# Antibody mutations at a mixed polar and nonpolar site on a phage chaperonin

A surface that mixes acidic and nonpolar side chains poses a problem of balance: a binder must cover the nonpolar groups without leaving buried charges or backbone amides unpaired. Here an antibody Fv faces such a surface, formed by strands and loops of the 10 kDa chaperonin from Caudoviricetes. All structures are computer models, and all effects on binding are predicted from them rather than measured.

Target sequence: MQTYIANPVRVSATRIVDVGMTAEESPSGRMVTPLALEDGTNFVADSGMTARYFPQAGDYLVIQEDGYQYLNPREVFERKYRLLVLTDADALADLKGEPRPDNPTS

Starting Fv: VH: QVQLVQSGAEVKKPGASVKVSCKASGYTFTDYYINWMRQAPGQGLEWMGWIPVKHGPKKYADKFQGRVTFTLDTSISTAYMELSRLRSDDTAVYYCARYDDKKQALDYWGQGTLVTVSS VL: DVVMTQSPLSLPVTLGQPASISCRSSQSLENSPFKNSHHWYLQKPGQSPQLLIYKISNRFSGVPDRFSGSGSGTDFTLKISRVEAEDVGVYYCMQISISPLTFGQGTKLEIK

The predicted pose of the binder on its target:
Amino acid sequence: MQTYIANPVRVSATRIVDVGMTAEESPSGRMVTPLALEDGTNFVADSGMTARYFPQAGDYLVIQEDGYQYLNPREVFERKYRLLVLTDADALADLKGEPRPDNPTS
Amino acid sequence: QVQLVQSGAEVKKPGASVKVSCKASGYTFTDYYINWMRQAPGQGLEWMGWIPVKHGPKKYADKFQGRVTFTLDTSISTAYMELSRLRSDDTAVYYCARYDDKKQALDYWGQGTLVTVSS
Amino acid sequence: DVVMTQSPLSLPVTLGQPASISCRSSQSLENSPFKNSHHWYLQKPGQSPQLLIYKISNRFSGVPDRFSGSGSGTDFTLKISRVEAEDVGVYYCMQISISPLTFGQGTKLEIK
């Protein structure tokens, strides 16, 4: 038996601030659950996204680099991911068109 | 025929709790959210929240958060609303209503339950 | 919260004449996941509210065709082509498009 380690990944995510009543979307006829997101937009989760786990306010909508979207419980997401923070030095280098300095949090 | 039948009128003192029942018939109870509203005498309608019957979180309107609890007994197709720490301004008719997911509307309402809170 | 504002709040009408009730939302109902979940209810004296119009313009089962709804975005209208005695009561607009669910203040229709 061999030990493996996962490569680091980057995702985009936003918090769910409200979960609406599940209803039939028109004209598709699919059952969807509306989610209000912290960024002020709305998202409709289909039955596939809610089948394994039904979201609550405070949970996350997560978008992988390849565009795959899923819902993640708050504690699971916050244990696994941290906010990617650009430093002032990173921002200054970008503004000048220069290579970024060493970034301890990227 | 879809019907929601609520429990009878209640008279309560300030600080008490009340539990209103809403018995559904004529449809598959587990397919529909139940919403609760109230209407103070001579006033308009106020939404209190919803409860799903299968899946999903309950929702309580912010005004009632911490004082209201929605529960179900699916074996008798009945929803319950309990309001605690009653005040005189909680005097109202309380309604349950079914949410139809195709109409996205509250299509059938119970007959209402008068709760009077007086010292 | 979305504020639903009805006008007029009191509507005396002569039998057989048309009536019109306006409802305005403080936010567009087109920005929600379930666009235009705007509804009209009638509460006859001593009764619970009953659904008249759902999703802006669809009549609920058993509602006479003299009732019609229209509107979009923030402005919605209920019309009664010819008012009858049984139409007396308080009319409420309601939105479910954006949580929390909110009602208008009500429009009392009465025969003058």

Numbering is sequential along each chain and follows no antibody scheme. Each step mutates the running best, initially the starting Fv, and is compared with it.

## Step 1

Heavy-chain Y33M/D101E is combined with light-chain L101I. The tyrosine, in CDR-H1, lies against target M21 and T22 and hydrogen-bonds to the T22 backbone and side chain. The CDR-H3 aspartate contacts target A23 and M31 and pairs backbone to backbone with E24, while the CDR-L3 leucine grazes target M21.

The modelled interaction gets weaker. Heavy-chain E101 keeps the backbone bond, but heavy-chain M33 touches only target M21. Loss of the tyrosine's hydrogen bonds is a plausible cause, though not an isolated one.

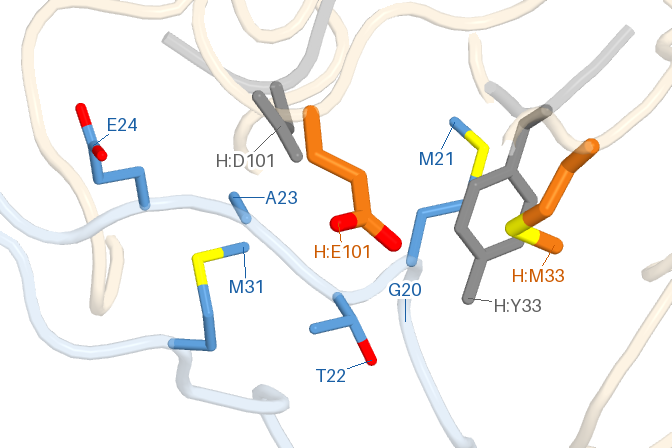
Heavy-chain Y33M/D101E near target M21, T22, E24 and M31, with old side chains gray, new ones orange and target residues blue. Here and below, any dashes link polar atoms that lie close in one sampled model; the text goes by what most predictions agree on, which may be fewer bonds.

## Step 2

Heavy-chain Y33G/H55F/K58P removes the ring covering target M21 and T22 and alters CDR-H2, where the histidine brushes target F54 and the lysine has no lasting contact. The modelled interaction becomes much weaker, and no reliable pose emerges. Glycine may leave a cavity and proline may strain the backbone, but their effects cannot be separated.

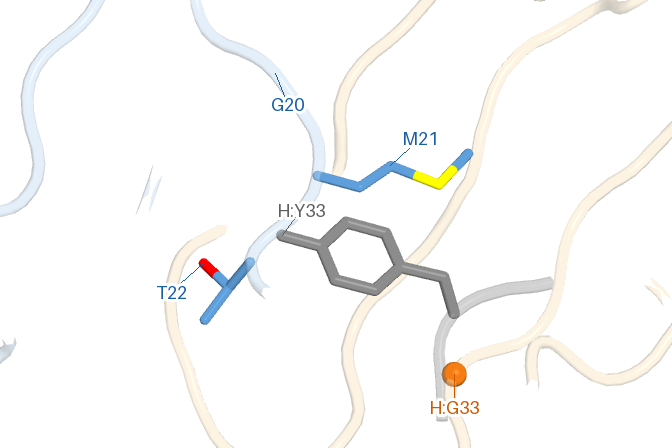
Heavy-chain Y33G beside target G20, M21 and T22.

## Step 3

Heavy-chain Y33R/D101N changes residues that meet target M21 through E24, and light-chain N31E replaces a CDR-L1 residue whose backbone bonds to target N42. The result is a far weaker modelled interaction, with the Fv's placement uncertain. A charge beside nonpolar target M21 is one possible cost.

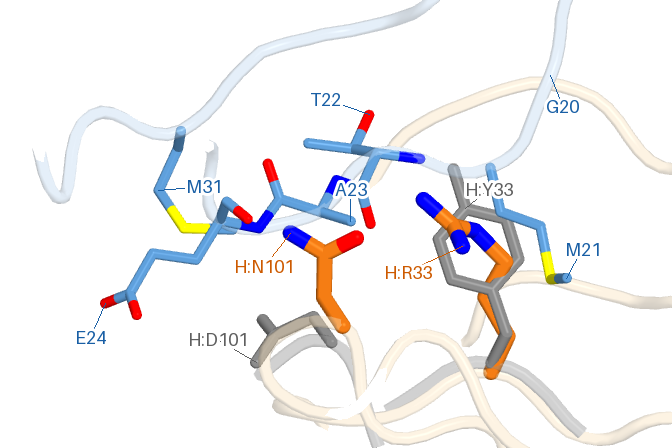
Heavy-chain Y33R/D101N, laid onto the earlier pose, near target M21, T22, E24 and M31.

## Step 4

Heavy-chain Y33I alone replaces the phenol at target M21 and T22 with a branched hydrocarbon. The modelled interaction weakens, leaving no dependable pose. Hydrophobicity appears insufficient here: tyrosine probably suits the site by offering both a flat packing face and a hydroxyl.

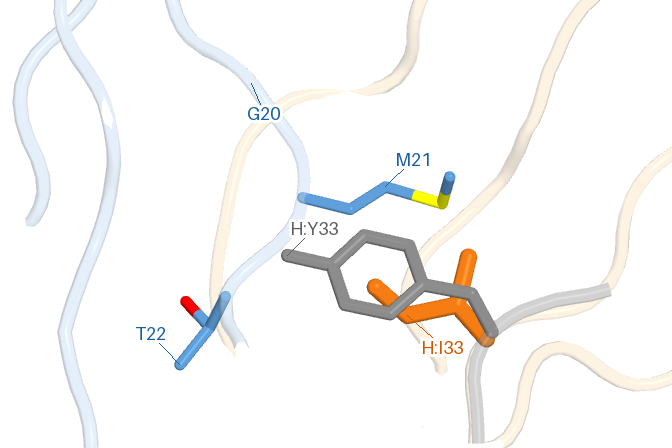
Heavy-chain Y33I beside target G20, M21 and T22.

## Step 5

Heavy-chain W50H shrinks a CDR-H2 ring that rests on target G20 and M21. The modelled interaction gets weaker. Histidine reaches only M21, and heavy-chain Y33 no longer packs against target T22. The larger indole probably covers this patch better and may support the tyrosine.

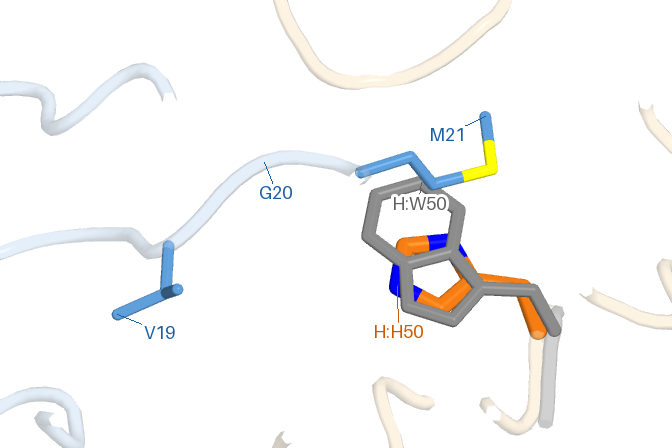
Heavy-chain W50H near target V19, G20 and M21.

## Step 6

Heavy-chain H55T/Y99V accompanies light-chain P33N. The histidine skims target F54, the CDR-H3 tyrosine covers target M21 and A23, and the CDR-L1 proline meets target P34 and N42. The modelled interaction weakens sharply. No trustworthy pose is available, so lost nonpolar packing on both chains is only a tentative explanation.

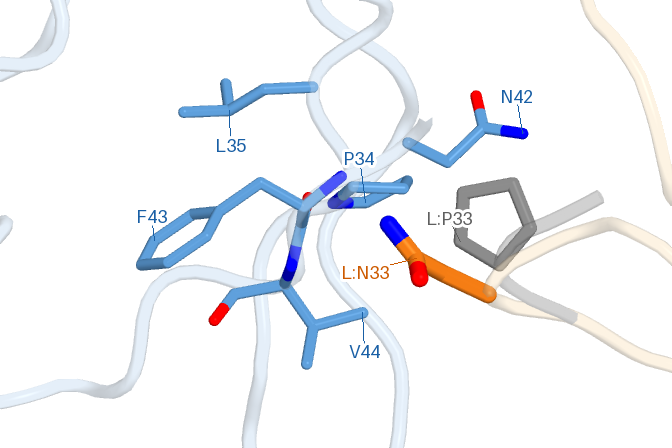
Light-chain P33N, laid onto the earlier pose, near target P34, N42 and V44.

## Step 7

Heavy-chain Y33G/G56L comes with light-chain N31H. The tyrosine engages target M21 and T22, the glycine lies at the edge of target F54, and the asparagine's backbone bonds to target N42. A much weaker modelled interaction follows, without a settled pose. This fits the cost of losing the tyrosine in step 4, although the other mutations may contribute.

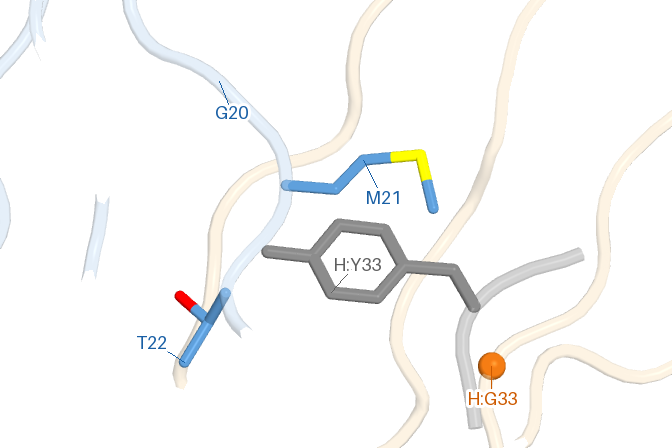
Heavy-chain Y33G with target G20, M21 and T22.

## Step 8

Heavy-chain P57N replaces a CDR-H2 proline that leans on target F54. The modelled interaction gets much stronger, and this variant becomes the running best.

The asparagine hydrogen-bonds to the backbone of target P55. Heavy-chain Y99 and D101 also gain hydrogen bonds to target T22, while CDR-L1 exchanges contacts with target N42 and V32 for added packing at A23. Unlike proline, asparagine can donate hydrogen bonds, which probably suits this target loop; a freer backbone may also help the Fv settle.

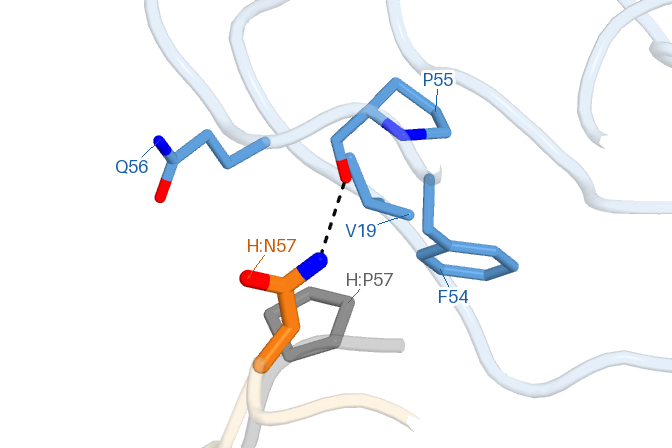
Heavy-chain P57N near target V19, F54, P55 and Q56.

## Step 9

Light-chain L101W enlarges a residue that only just reaches target M21. The modelled interaction is far weaker. Tryptophan does pack against the methionine, but heavy-chain Y33 loses its packing with target T22. Crowding around target M21 is possible, though the contacts hardly explain so large a loss.

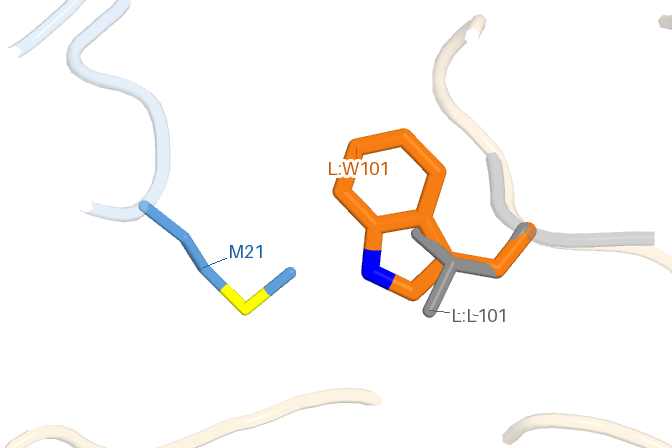
Light-chain L101W beside target M21.

## Step 10

Heavy-chain N35L/Y99H/D101F alters an asparagine bordering target M21, a tyrosine that covers M21 and bonds to the target T22 backbone, and an aspartate engaging target T22, E24 and M31. The modelled interaction weakens. Leucine and histidine both contact M21, and phenylalanine meets target A23 and M31, but the replaced residues' bonds to T22 disappear. Added nonpolar contact seemingly fails to make up for them.

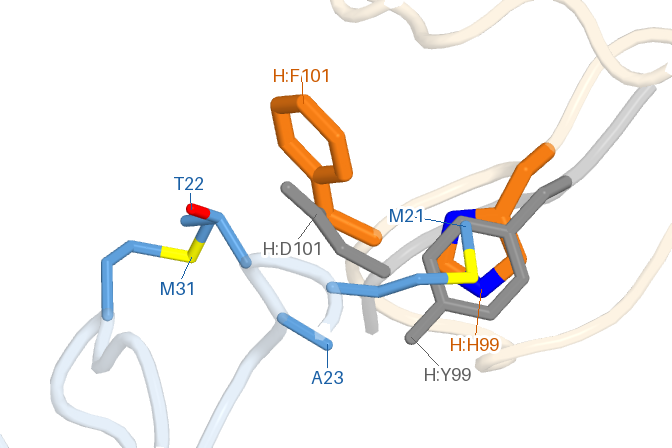
Heavy-chain Y99H/D101F near target M21, T22, A23 and M31.

## Step 11

Heavy-chain P52K/D101R is paired with light-chain E30D. Neither the proline nor the glutamate touches the target consistently; the aspartate engages target T22, E24 and M31. The modelled interaction gets stronger, and all three mutations join the running best.

Heavy-chain K52 and N57 now rest against target F54. Heavy-chain R101 lies along target T22 and M31 and preserves the E24 backbone bond, while light-chain D30 remains out of contact. The hydrocarbon stems of lysine and arginine may supply useful packing, but no single mutation can be credited.

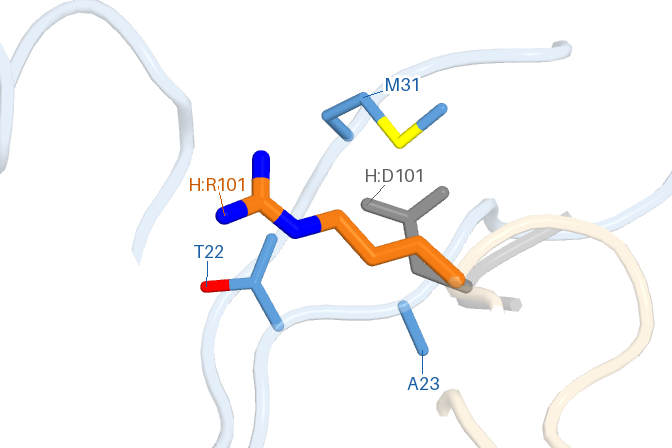
Heavy-chain D101R near target T22, A23 and M31.

## Step 12

Heavy-chain H55F joins light-chain F34Y/L101V. In the running best, the histidine contacts target F54, the CDR-L1 phenylalanine target A23 and P34, and the leucine target M21. The modelled interaction becomes much weaker. The Fv adopts another pose, with light-chain Y34 bonding to the backbone of target G20 and T22, and heavy-chain F55 moving to target V17 and D18. These contacts apparently compensate poorly for the former arrangement.

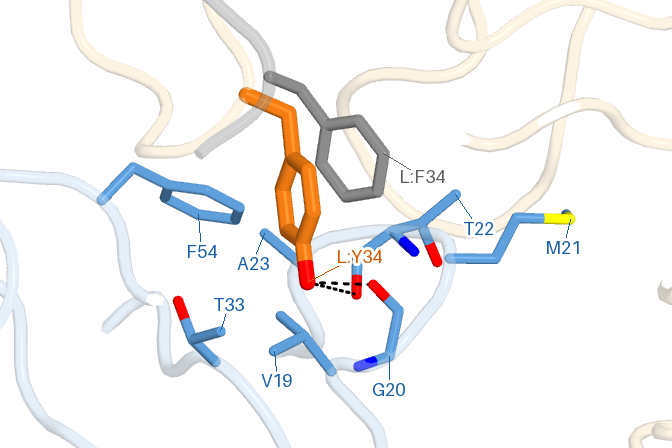
Light-chain F34Y near target G20, T22 and F54, with the old binder laid onto the new pose.

## Step 13

Heavy-chain H55F/R101D and light-chain F34Y change, respectively, the partners of target F54, of target T22, E24 and M31, and of target A23 and P34. The modelled interaction is weaker. The pose again differs: light-chain Y34 bonds to target G20 and T22, and heavy-chain D101 merely brushes target A57. The mutations shared with step 12 are the likeliest source of the rearrangement.

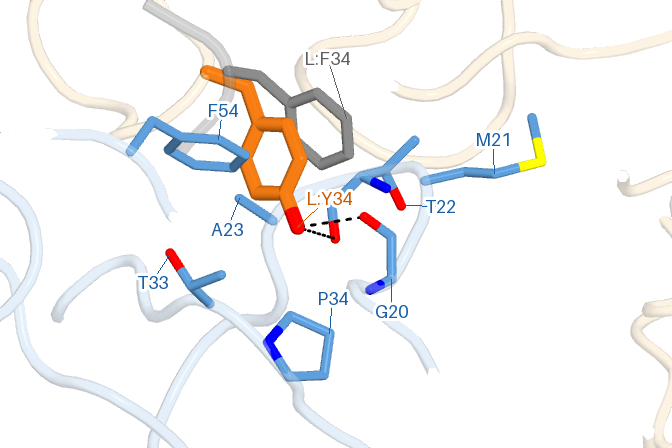
Light-chain F34Y near target G20, T22 and P34, with the old binder laid onto the new pose.

## Step 14

Heavy-chain W50F/Y99W changes aromatic rings at target M21, and light-chain P33Y replaces a proline lying against target E25, V32 and P34. The modelled interaction gets weaker. Both new heavy-chain rings still contact M21, heavy-chain W99 retains the bond to the target T22 backbone, and light-chain Y33 meets target P34 and N42. Light-chain L101 and heavy-chain K102 lose some packing, but the contacts reveal no clear cause.

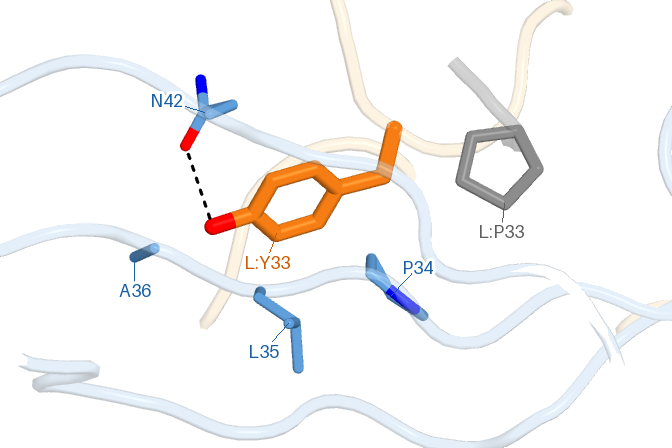
Light-chain P33Y near target P34 and N42, with the old binder laid onto the new pose.

## Step 15

Light-chain F34Y alone adds a hydroxyl to the ring touching target A23 and P34. The modelled interaction weakens greatly. In a changed pose, the tyrosine bonds to the target G20 backbone and spreads across target G20 through A23, T33 and F54. This mutation thus suffices to reorient the modelled Fv, perhaps because the original nonpolar niche cannot accommodate a hydroxyl. More contacts at one residue need not mean a better interface.

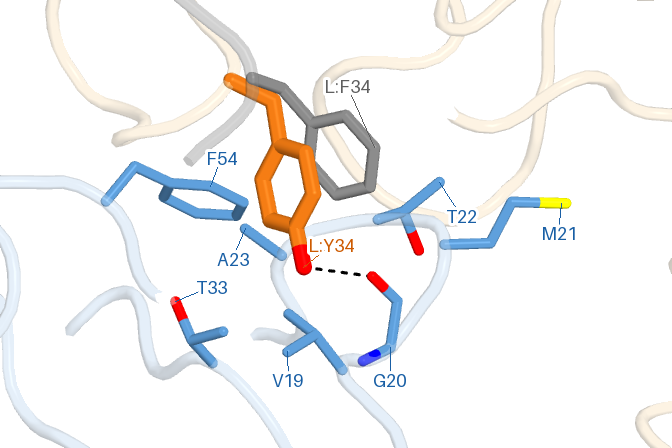
Light-chain F34Y near target G20, M21, T33 and F54, with the old binder laid onto the new pose.

## Step 16

Heavy-chain R101S is combined with light-chain S32K/P33L. The arginine lies along target T22 and M31, the serine grazes target E25 and V44, and the proline contacts target E25, V32 and P34. The modelled interaction is essentially unchanged, so the running best stays.

Heavy-chain S101 keeps the backbone bond to target E24, light-chain L33 meets target P34 and V44, and light-chain K32 finds no stable partner. These positions appear tolerant, although opposing effects could cancel.

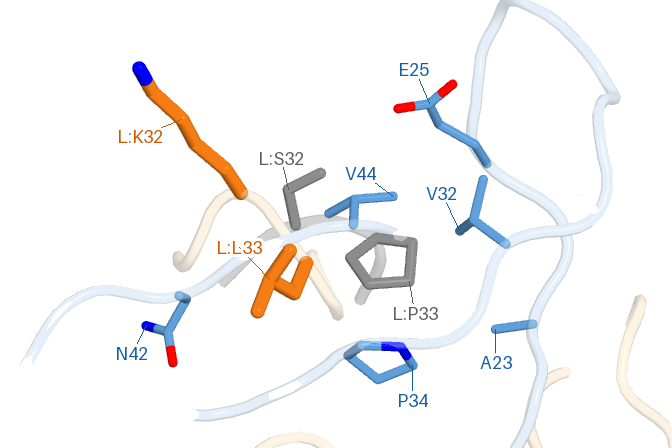
Light-chain S32K/P33L near target E25, V32, P34 and V44.

## Step 17

Heavy-chain R101E reverses the charge of the side chain beside target T22 and M31. The modelled interaction stays about the same, and the mutation is not carried forward. Glutamate reproduces that packing and the backbone bond to target E24. Charge seems to matter little here, which argues against a simple electrostatic role for the arginine in step 11.

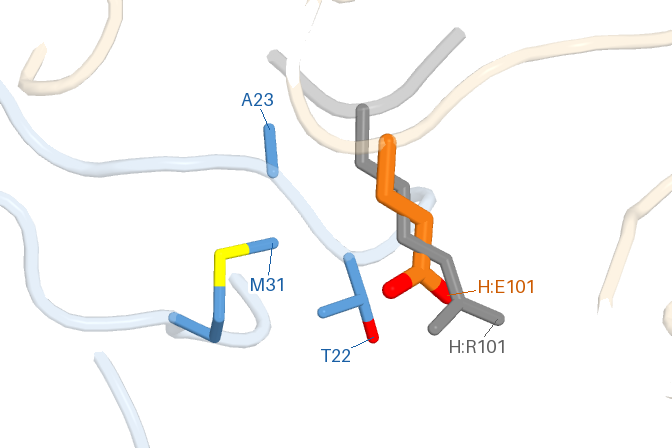
Heavy-chain R101E near target T22, A23 and M31.

## Step 18

Heavy-chain K52L/K59G replaces the lysine on target F54 and the lysine salt-bridged to target D18, while light-chain F34E replaces the ring at target A23 and P34. The modelled interaction gets much weaker. The pose shifts, both mutated heavy-chain positions lose steady contact, and the glutamate scarcely reaches target M21. Losing the salt bridge and placing a charge in a nonpolar niche may both contribute.

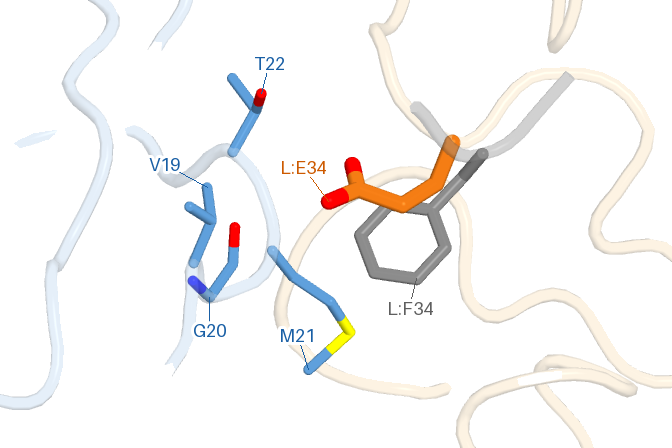
Light-chain F34E near target V19 through T22, with the old binder laid onto the new pose.

## The overall best design

The best design comes from step 11 and carries heavy-chain P52K/P57N/D101R and light-chain E30D. Its modelled interaction is much stronger than that of the starting Fv, and its interface is predicted with moderate confidence.

Final Fv: VH: QVQLVQSGAEVKKPGASVKVSCKASGYTFTDYYINWMRQAPGQGLEWMGWIKVKHGNKKYADKFQGRVTFTLDTSISTAYMELSRLRSDDTAVYYCARYDRKKQALDYWGQGTLVTVSS VL: DVVMTQSPLSLPVTLGQPASISCRSSQSLDNSPFKNSHHWYLQKPGQSPQLLIYKISNRFSGVPDRFSGSGSGTDFTLKISRVEAEDVGVYYCMQISISPLTFGQGTKLEIK

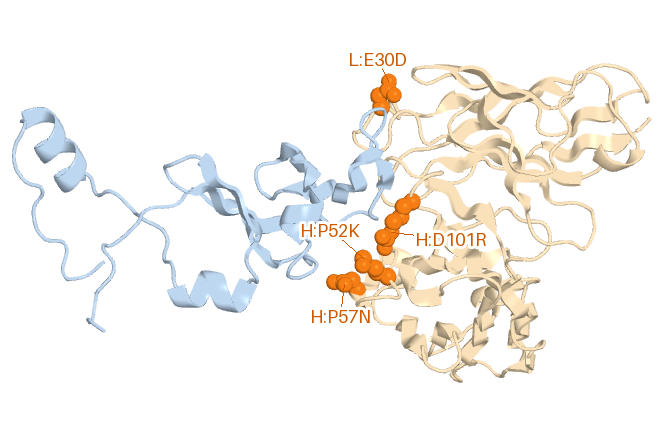
The whole final complex, with the target pale blue, the binder pale orange and side chains that differ from the start as orange spheres.

## What this target wants from a binder

The predictions favor an aromatic surround for target M21, coupled to hydrogen bonds with target T22. Heavy-chain Y33, W50 and Y99 provide this, with light-chain L101 adding a medium-sized aliphatic contact. Single mutations support tyrosine at heavy-chain 33 and tryptophan at heavy-chain 50; the evidence for heavy-chain Y99 comes only from combinations.

At the target loop containing F54 and P55, asparagine at heavy-chain 57 gives the clearest predicted gain, although its contact in the final model is packing against F54 rather than the initial hydrogen bond. Heavy-chain K52 and H55 also meet F54, and heavy-chain K59 supplies a positive partner for target D18, but their separate contributions are untested.

Target A23 and P34 are best served, among the residues tried, by phenylalanine at light-chain 34. Heavy-chain 101 accepts either charge, probably because it bonds to target E24 through its backbone.

The predictions argue against replacing heavy-chain Y33, shrinking heavy-chain W50, putting tryptophan at light-chain 101, or adding a hydroxyl or negative charge at light-chain 34.